A tyrosine sits at the heart of this site, in a target loop between a glutamine and an aspartate, with hydrophobic side chains nearby. The target is a DUF1257 domain-containing protein, and the binder is an antibody Fv.

Target sequence: MSHFSTIKTKIKEKPYLIKALQLLQYDVQEDQELVNPIDHQHEKVKVDVSIGNDIGFRLNKDGVYELVADIQTWKDPVPPRRFVEKVTQQYAKATILDTIQQEGFTIAEESTTIDNEITITATRWQ

Starting design: VH: QVQLVQSGAEVKKPGASVKVSCKASGYKKKSPASNWMRQAPGQGLEWMGWITNNEDLTTYADKFQGRVTFTLDTSISTAYMELSRLRSDDTAVYYCARLDQNGLSRPLAYWGQGTLVTVSS VL: DVVMTQSPLSLPVTLGQPASISCRSSQSLLDLLFGNYLHWYLQKPGQSPQLLIYLVSSRYSGVPDRFSGSGSGTDFTLKISRVEAEDVGVYYCMQNTVNPYTFGQGTKLEIK

Folding the sequences together gives this model.
């Protein structure tokens, strides 16, 4: 039995997840084993992406990444669900910007609404 | 017990460049990601920018854009800041600082000892 | 750029008495997902800045509980319940909600 819990996300693509985490200034590692230092059996869980020793993301059977962390003993002032929302916001921005650049657009305007929806205005160079 | 150790003080002439190093120790994994600040004598703190552990992802404060370059050497866990075309008003103590990677809030908690750069003719 | 304005800039305090430092930002620091990105540092004479309080009110590890932070939006306060000799130095608030990160101009705390 794992003390680690999961929170599903809308994140599907690892490269943009990594970029989002790096833009938030996390030190990102890949293909790591998380260790729960509070668990007396030193519980270990494999993740595709880690930030530190006890927080990570792994691809689940539904094709989305899920946050893997010890939610019950969470002491950080940033709540886990709010962290996932911020990462998801940054991820969405990265995927949209990459798509815009591949289509030959240039960013003219960018904003975030009160509901955390991202608005991007783009201009085609053609 | 994370420690950031910066290179020693430097005296430069106007128009020259300076490269300040910041070596991290006490981390389990090498991660040279760093923020850079400076403090002119008797003045407050000024943020210059940051670099992730991916060198392609850097941010420079507009004031320093075009004159500052951040680089990394991950093999020795060292970040570098190079400031070019120095002027007398670049005289300052330069600091590297890193986020505490424990937890998610990530406060900017670890600071190097500072590197005095003096620019005089 | 977000301007951070501290008051007072000079704060002479009698040993053992409380102290209060105000920090006001030129725009809201509230991030709807993470709260306010407002932090407090102490730079003791001849030293690098040291983190006291992060995210408005969270005390960093090893910081005595006589330090507390409060506020939201544009108005923030650092309080020291009983000033000790080791509290002498310059206090800075800092925001990193918006690039560039900006600091207040500093509050020099002295024992009178």
């Amino acid at each position: 039995m794992s003390h680690f819990s999961t929170i599903k996300t809308k994140i599907k693509e690892k490269p943009y997840l990594i970029k989002a985490l790096q833009l938030l200034q996390y030190d990102v590692q890949e293909d790591q084993e998380l260790v729960n230092p509070i668990d007396h059996q030193h519980e270990k869980v494999k993740v595709d992406v880690s930030i530190g020793n006890d927080i990570g993301f792994r691809l689940n059977k539904d094709g989305v990444y899920e946050l893997v962390a010890d939610i019950q003993t969470w002491k950080d002032p940033v709540p886990p669900r709010r962290f996932v929302e911020k990462v998801t916001q940054q991820y969405a921005k990265a995927t949209i910007l990459d798509t815009i650049q591949q289509e030959g657009f240039t960013i003219a305007e960018e904003s975030t609404t009160i509901d955390n929806e991202i608005t991007i205005t783009a201009t085609r160079w053609q | 017990q994370v420690q950031l150790v910066q290179s020693g003080a430097e005296v430069k002439k106007p128009g020259a460049s300076v490269k300040v190093s910041c070596k991290a120790s006490g981390y389990k994994k090498k991660s040279p990601a760093s923020n850079w600040m400076r403090q002119a004598p008797g003045q407050g703190l000024e943020w210059m920018g940051w670099i992730t552990n991916n060198e392609d992802l850097t941010t420079y404060a507009d004031k320093f854009q075009g004159r500052v370059t951040f680089t990394l050497d991950t093999s020795i866990s060292t970040a570098y800041m190079e400031l070019s075309r120095l002027r007398s008003d670049d005289t300052a103590v330069y600091y590297c600082a890193r986020l505490d990677q424990n937890g998610l809030s990530r406060p900017l908690a670890y600071w190097g000892q500072g590197t005095l750069v003096t620019v005089s003719s | 750029d977000v301007v951070m304005t501290q008051s007072p800039l000079s704060l002479p305090v009698t040993l053992g008495q409380p102290a209060s430092i105000s920090c006001r930002s030129s725009q809201s620091l509230l991030d709807l997902l993470f709260g306010n990105y407002l932090h407090w540092y102490l730079q003791k004479p001849g030293q690098s800045p040291q983190l006291l309080i992060y995210l408005v009110s969270s005390r960093y590890s090893g910081v005595p509980d006589r330090f507390s932070g409060s506020g939201s939006g544009t108005d923030f306060t650092l309080k020291i319940s009983r000033v000790e000799a080791e509290d002498v130095g310059v206090y800075y608030c800092m925001q990193n909600t918006v690039n560039p990160y900006t600091f207040g101009q500093g509050t020099k705390l002295e024992i009178k």

Every structure and binding change here is a computational prediction, not an experimental observation. Binder residues are marked VH or VL, and numbering runs sequentially along each chain rather than by an antibody scheme. Each variant is compared with the baseline, the best design up to that point.

## Variant 1: VL L33F

VL L33 rests against target E85, K86 and N116. What does phenylalanine do in its place?

Result: Predicted binding is stronger, and VL L33F joins the baseline. The ring keeps E85 and K86, while neighboring VL L32 takes over N116. A broad, flat side chain may better cover the carbon stems of the two charged residues.

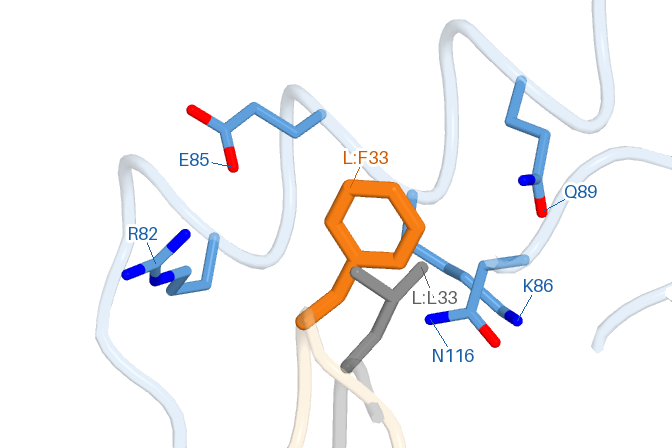
VL L33F near target E85, K86 and N116, with the old side chain gray, the new one orange and target residues blue. Dashes in these pictures mark polar contacts in a single prediction; the text counts only contacts that most of the models share.

## Variant 2: VH Q101D and VL F33P

VH Q101 touches target D27 and hydrogen-bonds to its backbone, while VL F33 covers E85 and K86. What if they become aspartate and proline?

Result: The predicted effect is negative. VH D101 has no stable contact, although VL P33 keeps the ring's partners and adds target R82. Repulsion from D27 or a distorted CDR-L1 could be responsible, and the pair does not separate them.

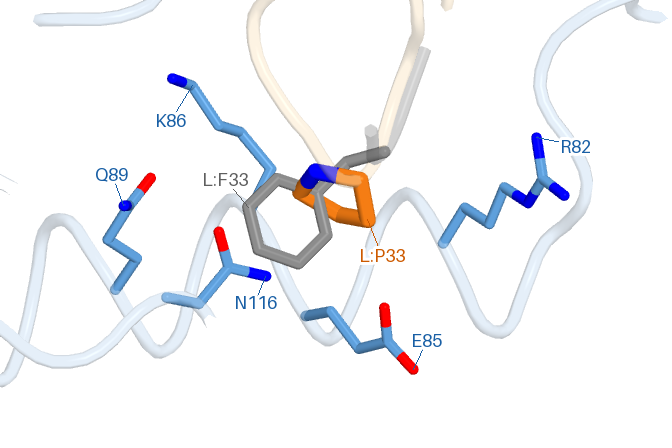
VL F33P with target R82, E85 and K86.

## Variant 3: VL F34D

VL F34 lies against target V78, F83 and K86. How does aspartate fare there?

Result: Predicted binding is reduced. VL D34 forms a salt bridge with K86 but leaves V78 and F83, and VH L104 also loses V78. The charge pair apparently cannot repay the lost hydrophobic contact.

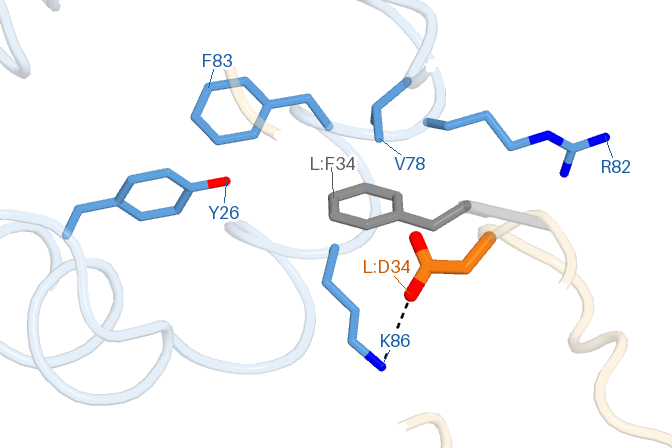
VL F34D with target V78, F83 and K86.

## Variant 4: VH L99P

VH L99, near the start of CDR-H3, touches target Q25. What happens with proline?

Result: The substitution is predicted to be helpful and is carried forward. The proline makes no steady contact here, and VH N35 loses its hydrogen bond to Q25. New hydrogen bonds join VH N54 to target Q22 and the VH Q101 backbone to that of target N53. The benefit may be indirect, with proline restricting the loop to a suitable shape.

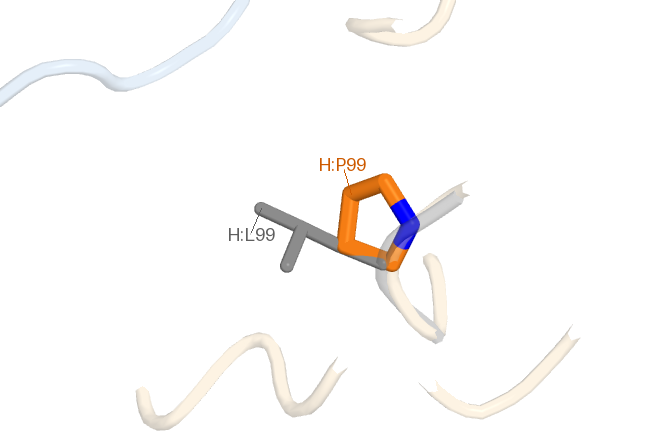
VH L99P, with the old binder overlaid on the new pose and no target residue close enough to draw.

## Variant 5: VH R106S

VH R106 leans on the central tyrosine, target Y26. What follows from shortening it to serine?

Result: Predicted binding is much weaker. The antibody adopts a different pose, in which VH S106 hydrogen-bonds to target E13. Arginine's long side chain probably helps position CDR-H3 against the tyrosine ring.

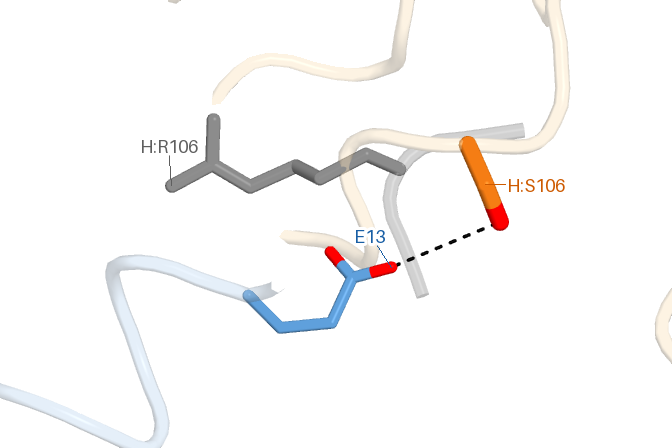
VH R106S with target E13, the old binder overlaid on the new pose.

## Variant 6: VL F34H

VL F34 faces the target patch around V78, F83 and K86. How does another ring, histidine, compare?

Result: The predicted effect is strongly negative, and the antibody cannot be placed on the target with confidence. Histidine is smaller and more polar than phenylalanine, so this patch seems to need hydrophobic surface as well as a ring shape.

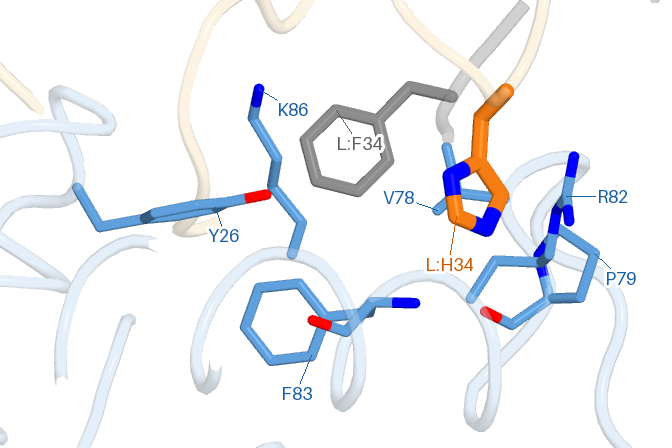
VL F34H laid onto the baseline pose, near target V78, F83 and K86.

## Variant 7: VL F34G

What if VL F34 becomes glycine, leaving no side chain against target V78, F83 and K86?

Result: This variant is expected to be a far weaker binder, with no reliable pose. Glycine likely uncovers the patch and loosens CDR-L1. As with aspartate and histidine, the shared loss is a large nonpolar side chain.

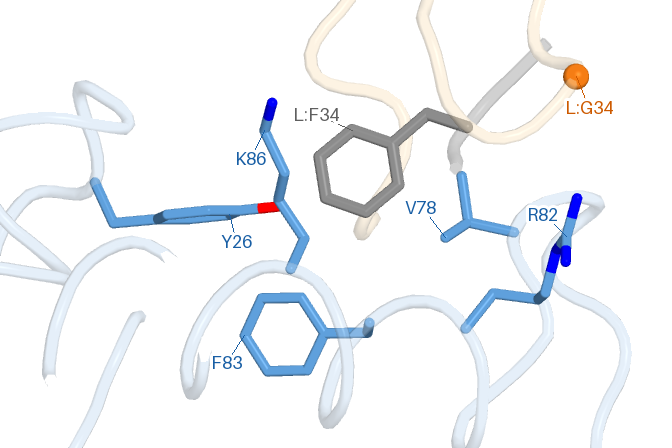
VL F34G laid onto the baseline pose, near target V78, F83 and K86.

## Variant 8: VH K30H

VH K30 hydrogen-bonds to target Q29 through its own backbone. What does histidine change?

Result: Predicted binding is weaker. VH H30 touches target D27, Q29, S50, I51 and G52 and hydrogen-bonds to S50, but the bonds from VH N54 to target Q22 and VH Q101 to target N53 disappear. The local gain may come at the expense of neighboring loops.

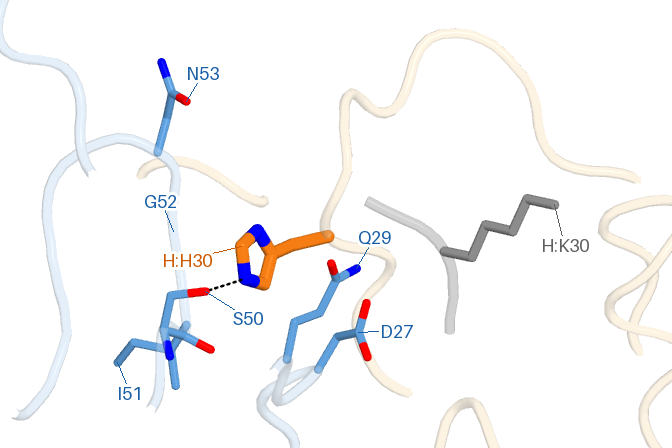
VH K30H with target D27, Q29 and S50, the old binder overlaid on the new pose.

## Variant 9: VH R106G and VL F34G

VH R106 contacts target Y26, and VL F34 contacts V78, F83 and K86. What happens with glycine at both positions?

Result: Predicted binding is sharply reduced, and no dependable pose emerges. VL F34G alone already has a large effect, so the share of VH R106G is unknown.

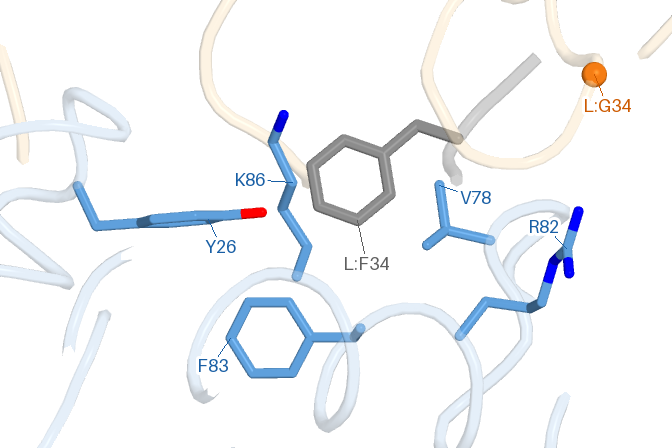
VL F34G laid onto the baseline pose, with target Y26, V78 and F83.

## Variant 10: VL Y54R

The framework residue VL Y54 sits against target P77. How does arginine do there?

Result: The substitution is predicted to be harmful. Arginine still reaches P77. Elsewhere, VH R98 gains a salt bridge to target D27, while VH Q101 and N102 lose hydrogen bonds to target N53. Aromatic rings stack well on proline, and a flexible, charged side chain may be a poorer match.

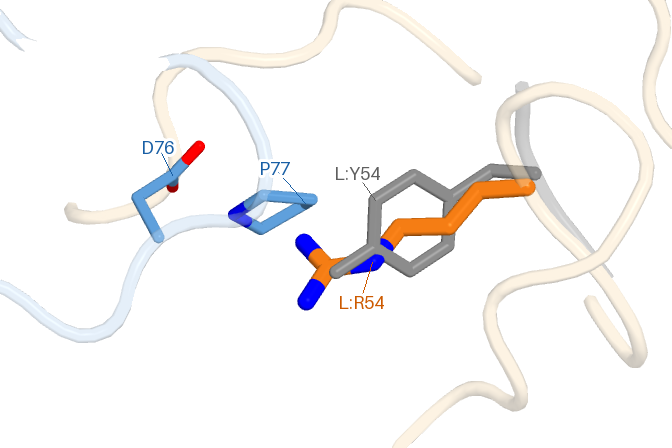
VL Y54R with target D76 and P77, the old binder overlaid on the new pose.

## Variant 11: VH G103A

The backbone of VH G103 hydrogen-bonds to target D54. Does alanine's added methyl group matter?

Result: Predicted binding is essentially unchanged, and the baseline keeps glycine. VH A103 lacks the D54 bond and only grazes target D76. Gains elsewhere, including VH N35 with target Q25 and VH R98 with target D27, may offset the losses along CDR-H3.

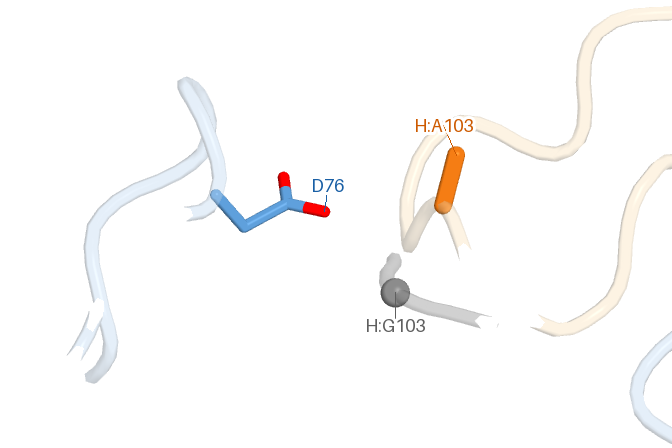
VH G103A with target D76, the old binder overlaid on the new pose.

## Variant 12: VH N54T and N102W

VH N54 hydrogen-bonds to target Q22, while VH N102 bonds to target N53 and touches P37 and D54. What do threonine and tryptophan bring?

Result: The pair is predicted to be very harmful, leaving the pose uncertain. Tryptophan may be too bulky, or threonine may miss Q22, but neither substitution is tested alone.

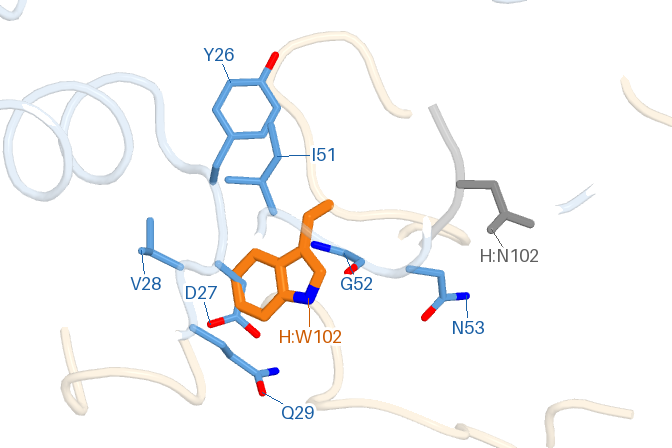
VH N102W laid onto the baseline pose, near target Y26, I51 and N53.

## Variant 13: VH K28M and A33Y

VH K28 only brushes target V35 and N53, and VH A33 just reaches D27. What if they become methionine and tyrosine?

Result: Predicted binding is far weaker, with no trustworthy pose. The faint original contacts do not explain this. Tyrosine might crowd the target loop around D27, though the lost lysine charge could also matter.

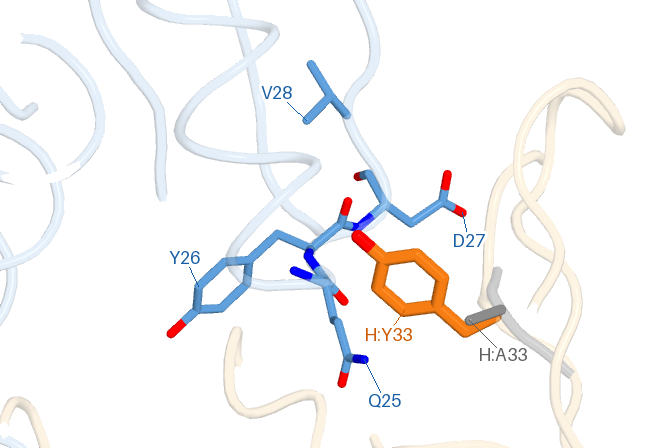
VH A33Y laid onto the baseline pose, near target Q25, Y26 and D27.

## Variant 14: VH G103L and VL S58M

VH G103 makes its backbone hydrogen bond to target D54, and VL S58 scarcely meets P77. How do leucine and methionine compare?

Result: Predicted binding is improved, and both substitutions enter the baseline. VL M58 settles against P77, while VH L103 only skims target D76. The pose shifts, restoring the contacts of VH N35 with target Q25 and VH W50 with target L23, and VH T52 replaces VH N54 at target Q22. Nonpolar contact with the proline plausibly helps, but the credit belongs to the pair.

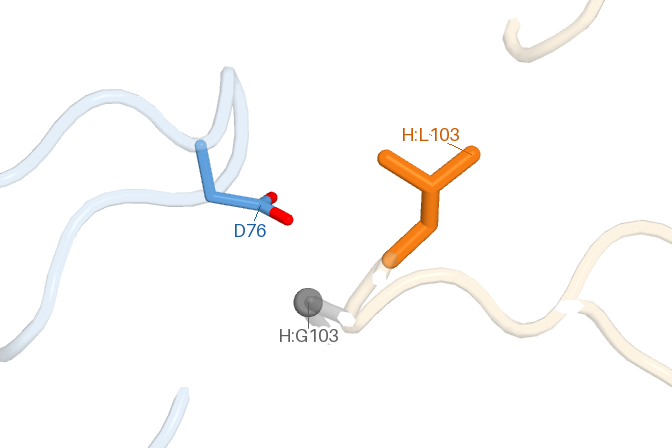
VH G103L with target D76, the old binder overlaid on the new pose.

## Variant 15: VH L104K

VH L104 nestles among target Y26, W74, D76, V78 and F83, its backbone hydrogen-bonded to Y26 and D76. What does lysine do here?

Result: The predicted effect is negative and large. The backbone bonds and most contacts persist, with target I55 replacing V78. The likely cost is burying a charge in a largely hydrophobic pocket.

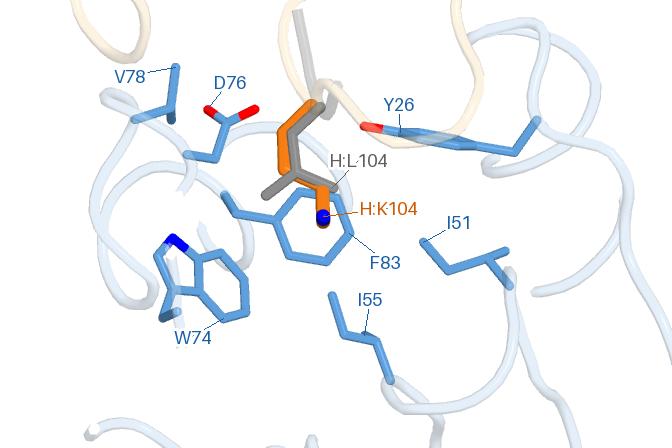
VH L104K among target Y26, I55, W74 and F83.

## Variant 16: VH T52F and Q101T

VH T52 touches target Q22, while VH Q101 lies along Y26 and D27 and hydrogen-bonds to the backbone of Q25 and D27. What happens with phenylalanine and threonine, respectively?

Result: The variant is expected to be a weaker binder. VH F52 spreads over Q22, Q25 and Y26, but VH T101 holds no steady contact, and VH S31, N53 and R98 lose their polar links to target D27. As in variant 2, a shorter residue at VH 101 may fail to reach the target backbone, although neither variant isolates that change.

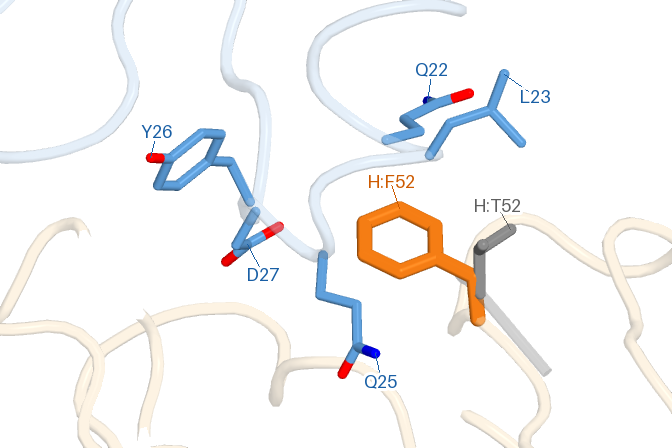
VH T52F with target Q22, Q25 and Y26.

## Variant 17: VH N35Y and L104F

VH N35 hydrogen-bonds to target Q25, and VH L104 fills the pocket beside Y26. How do tyrosine and phenylalanine fare in their places?

Result: Predicted binding is greatly reduced. VH Y35 still bonds to Q25, and VH F104 keeps its backbone bonds, but its side chain trades Y26 for target I55. VH W50 loses target L23, and VH P99 loses a contact it now has with Q25. Either larger ring could be straining the fit.

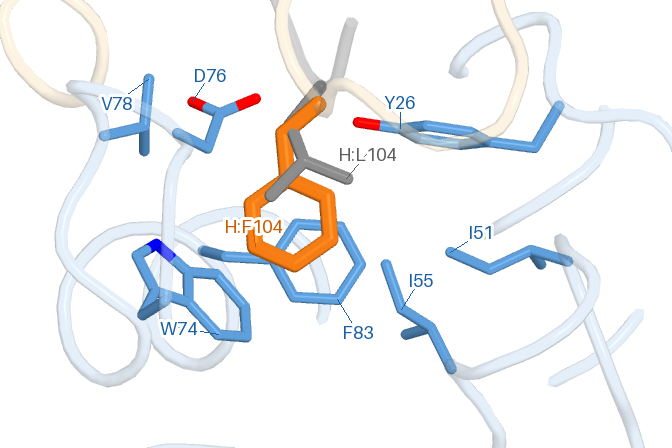
VH L104F among target Y26, I55, W74 and F83.

## What this target wants

The best design overall is variant 14, carrying VH L99P and G103L with VL L33F and S58M. Its predicted binding is much stronger than that of the starting design, and its interface is modelled with moderate confidence.

Final design: VH: QVQLVQSGAEVKKPGASVKVSCKASGYKKKSPASNWMRQAPGQGLEWMGWITNNEDLTTYADKFQGRVTFTLDTSISTAYMELSRLRSDDTAVYYCARPDQNLLSRPLAYWGQGTLVTVSS VL: DVVMTQSPLSLPVTLGQPASISCRSSQSLLDLFFGNYLHWYLQKPGQSPQLLIYLVSMRYSGVPDRFSGSGSGTDFTLKISRVEAEDVGVYYCMQNTVNPYTFGQGTKLEIK

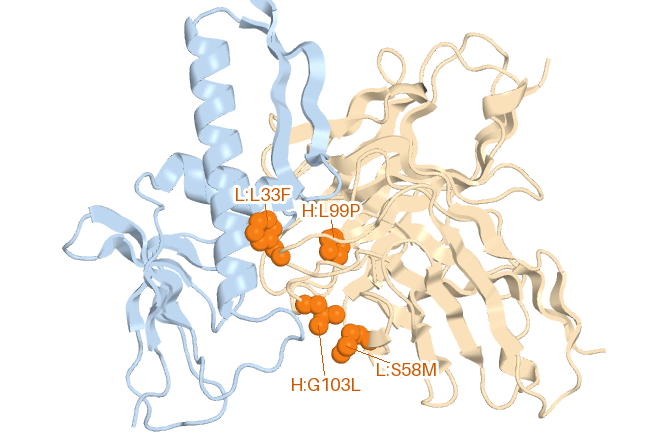
The final complex, with the target pale blue, the binder pale orange and side chains that differ from the start as orange spheres.

The predictions favor a hydrophobic center: leucine at VH 104 in the pocket of target Y26, W74, V78 and F83, and phenylalanine at VL 34 over V78, F83 and K86. Around it, they favor arginine at VH 106 against target Y26, phenylalanine at VL 33 across E85 and K86, and tyrosine over arginine at VL 54.

The target's Q25 to D27 loop appears to want polar partners, notably glutamine at VH 101, supported by VH S31, N35, N53 and R98. Proline is preferred at VH 99, perhaps for loop shape, and VH L103 and VL M58 are favored as a pair.

The predictions argue against charge at VH 104, small or polar residues at VL 34, and shortening VH R106. Every variant that adds a ring to VH is also expected to bind more weakly, though most carry a second substitution. Extra contacts at one position are best weighed against what the rest of the interface gives up.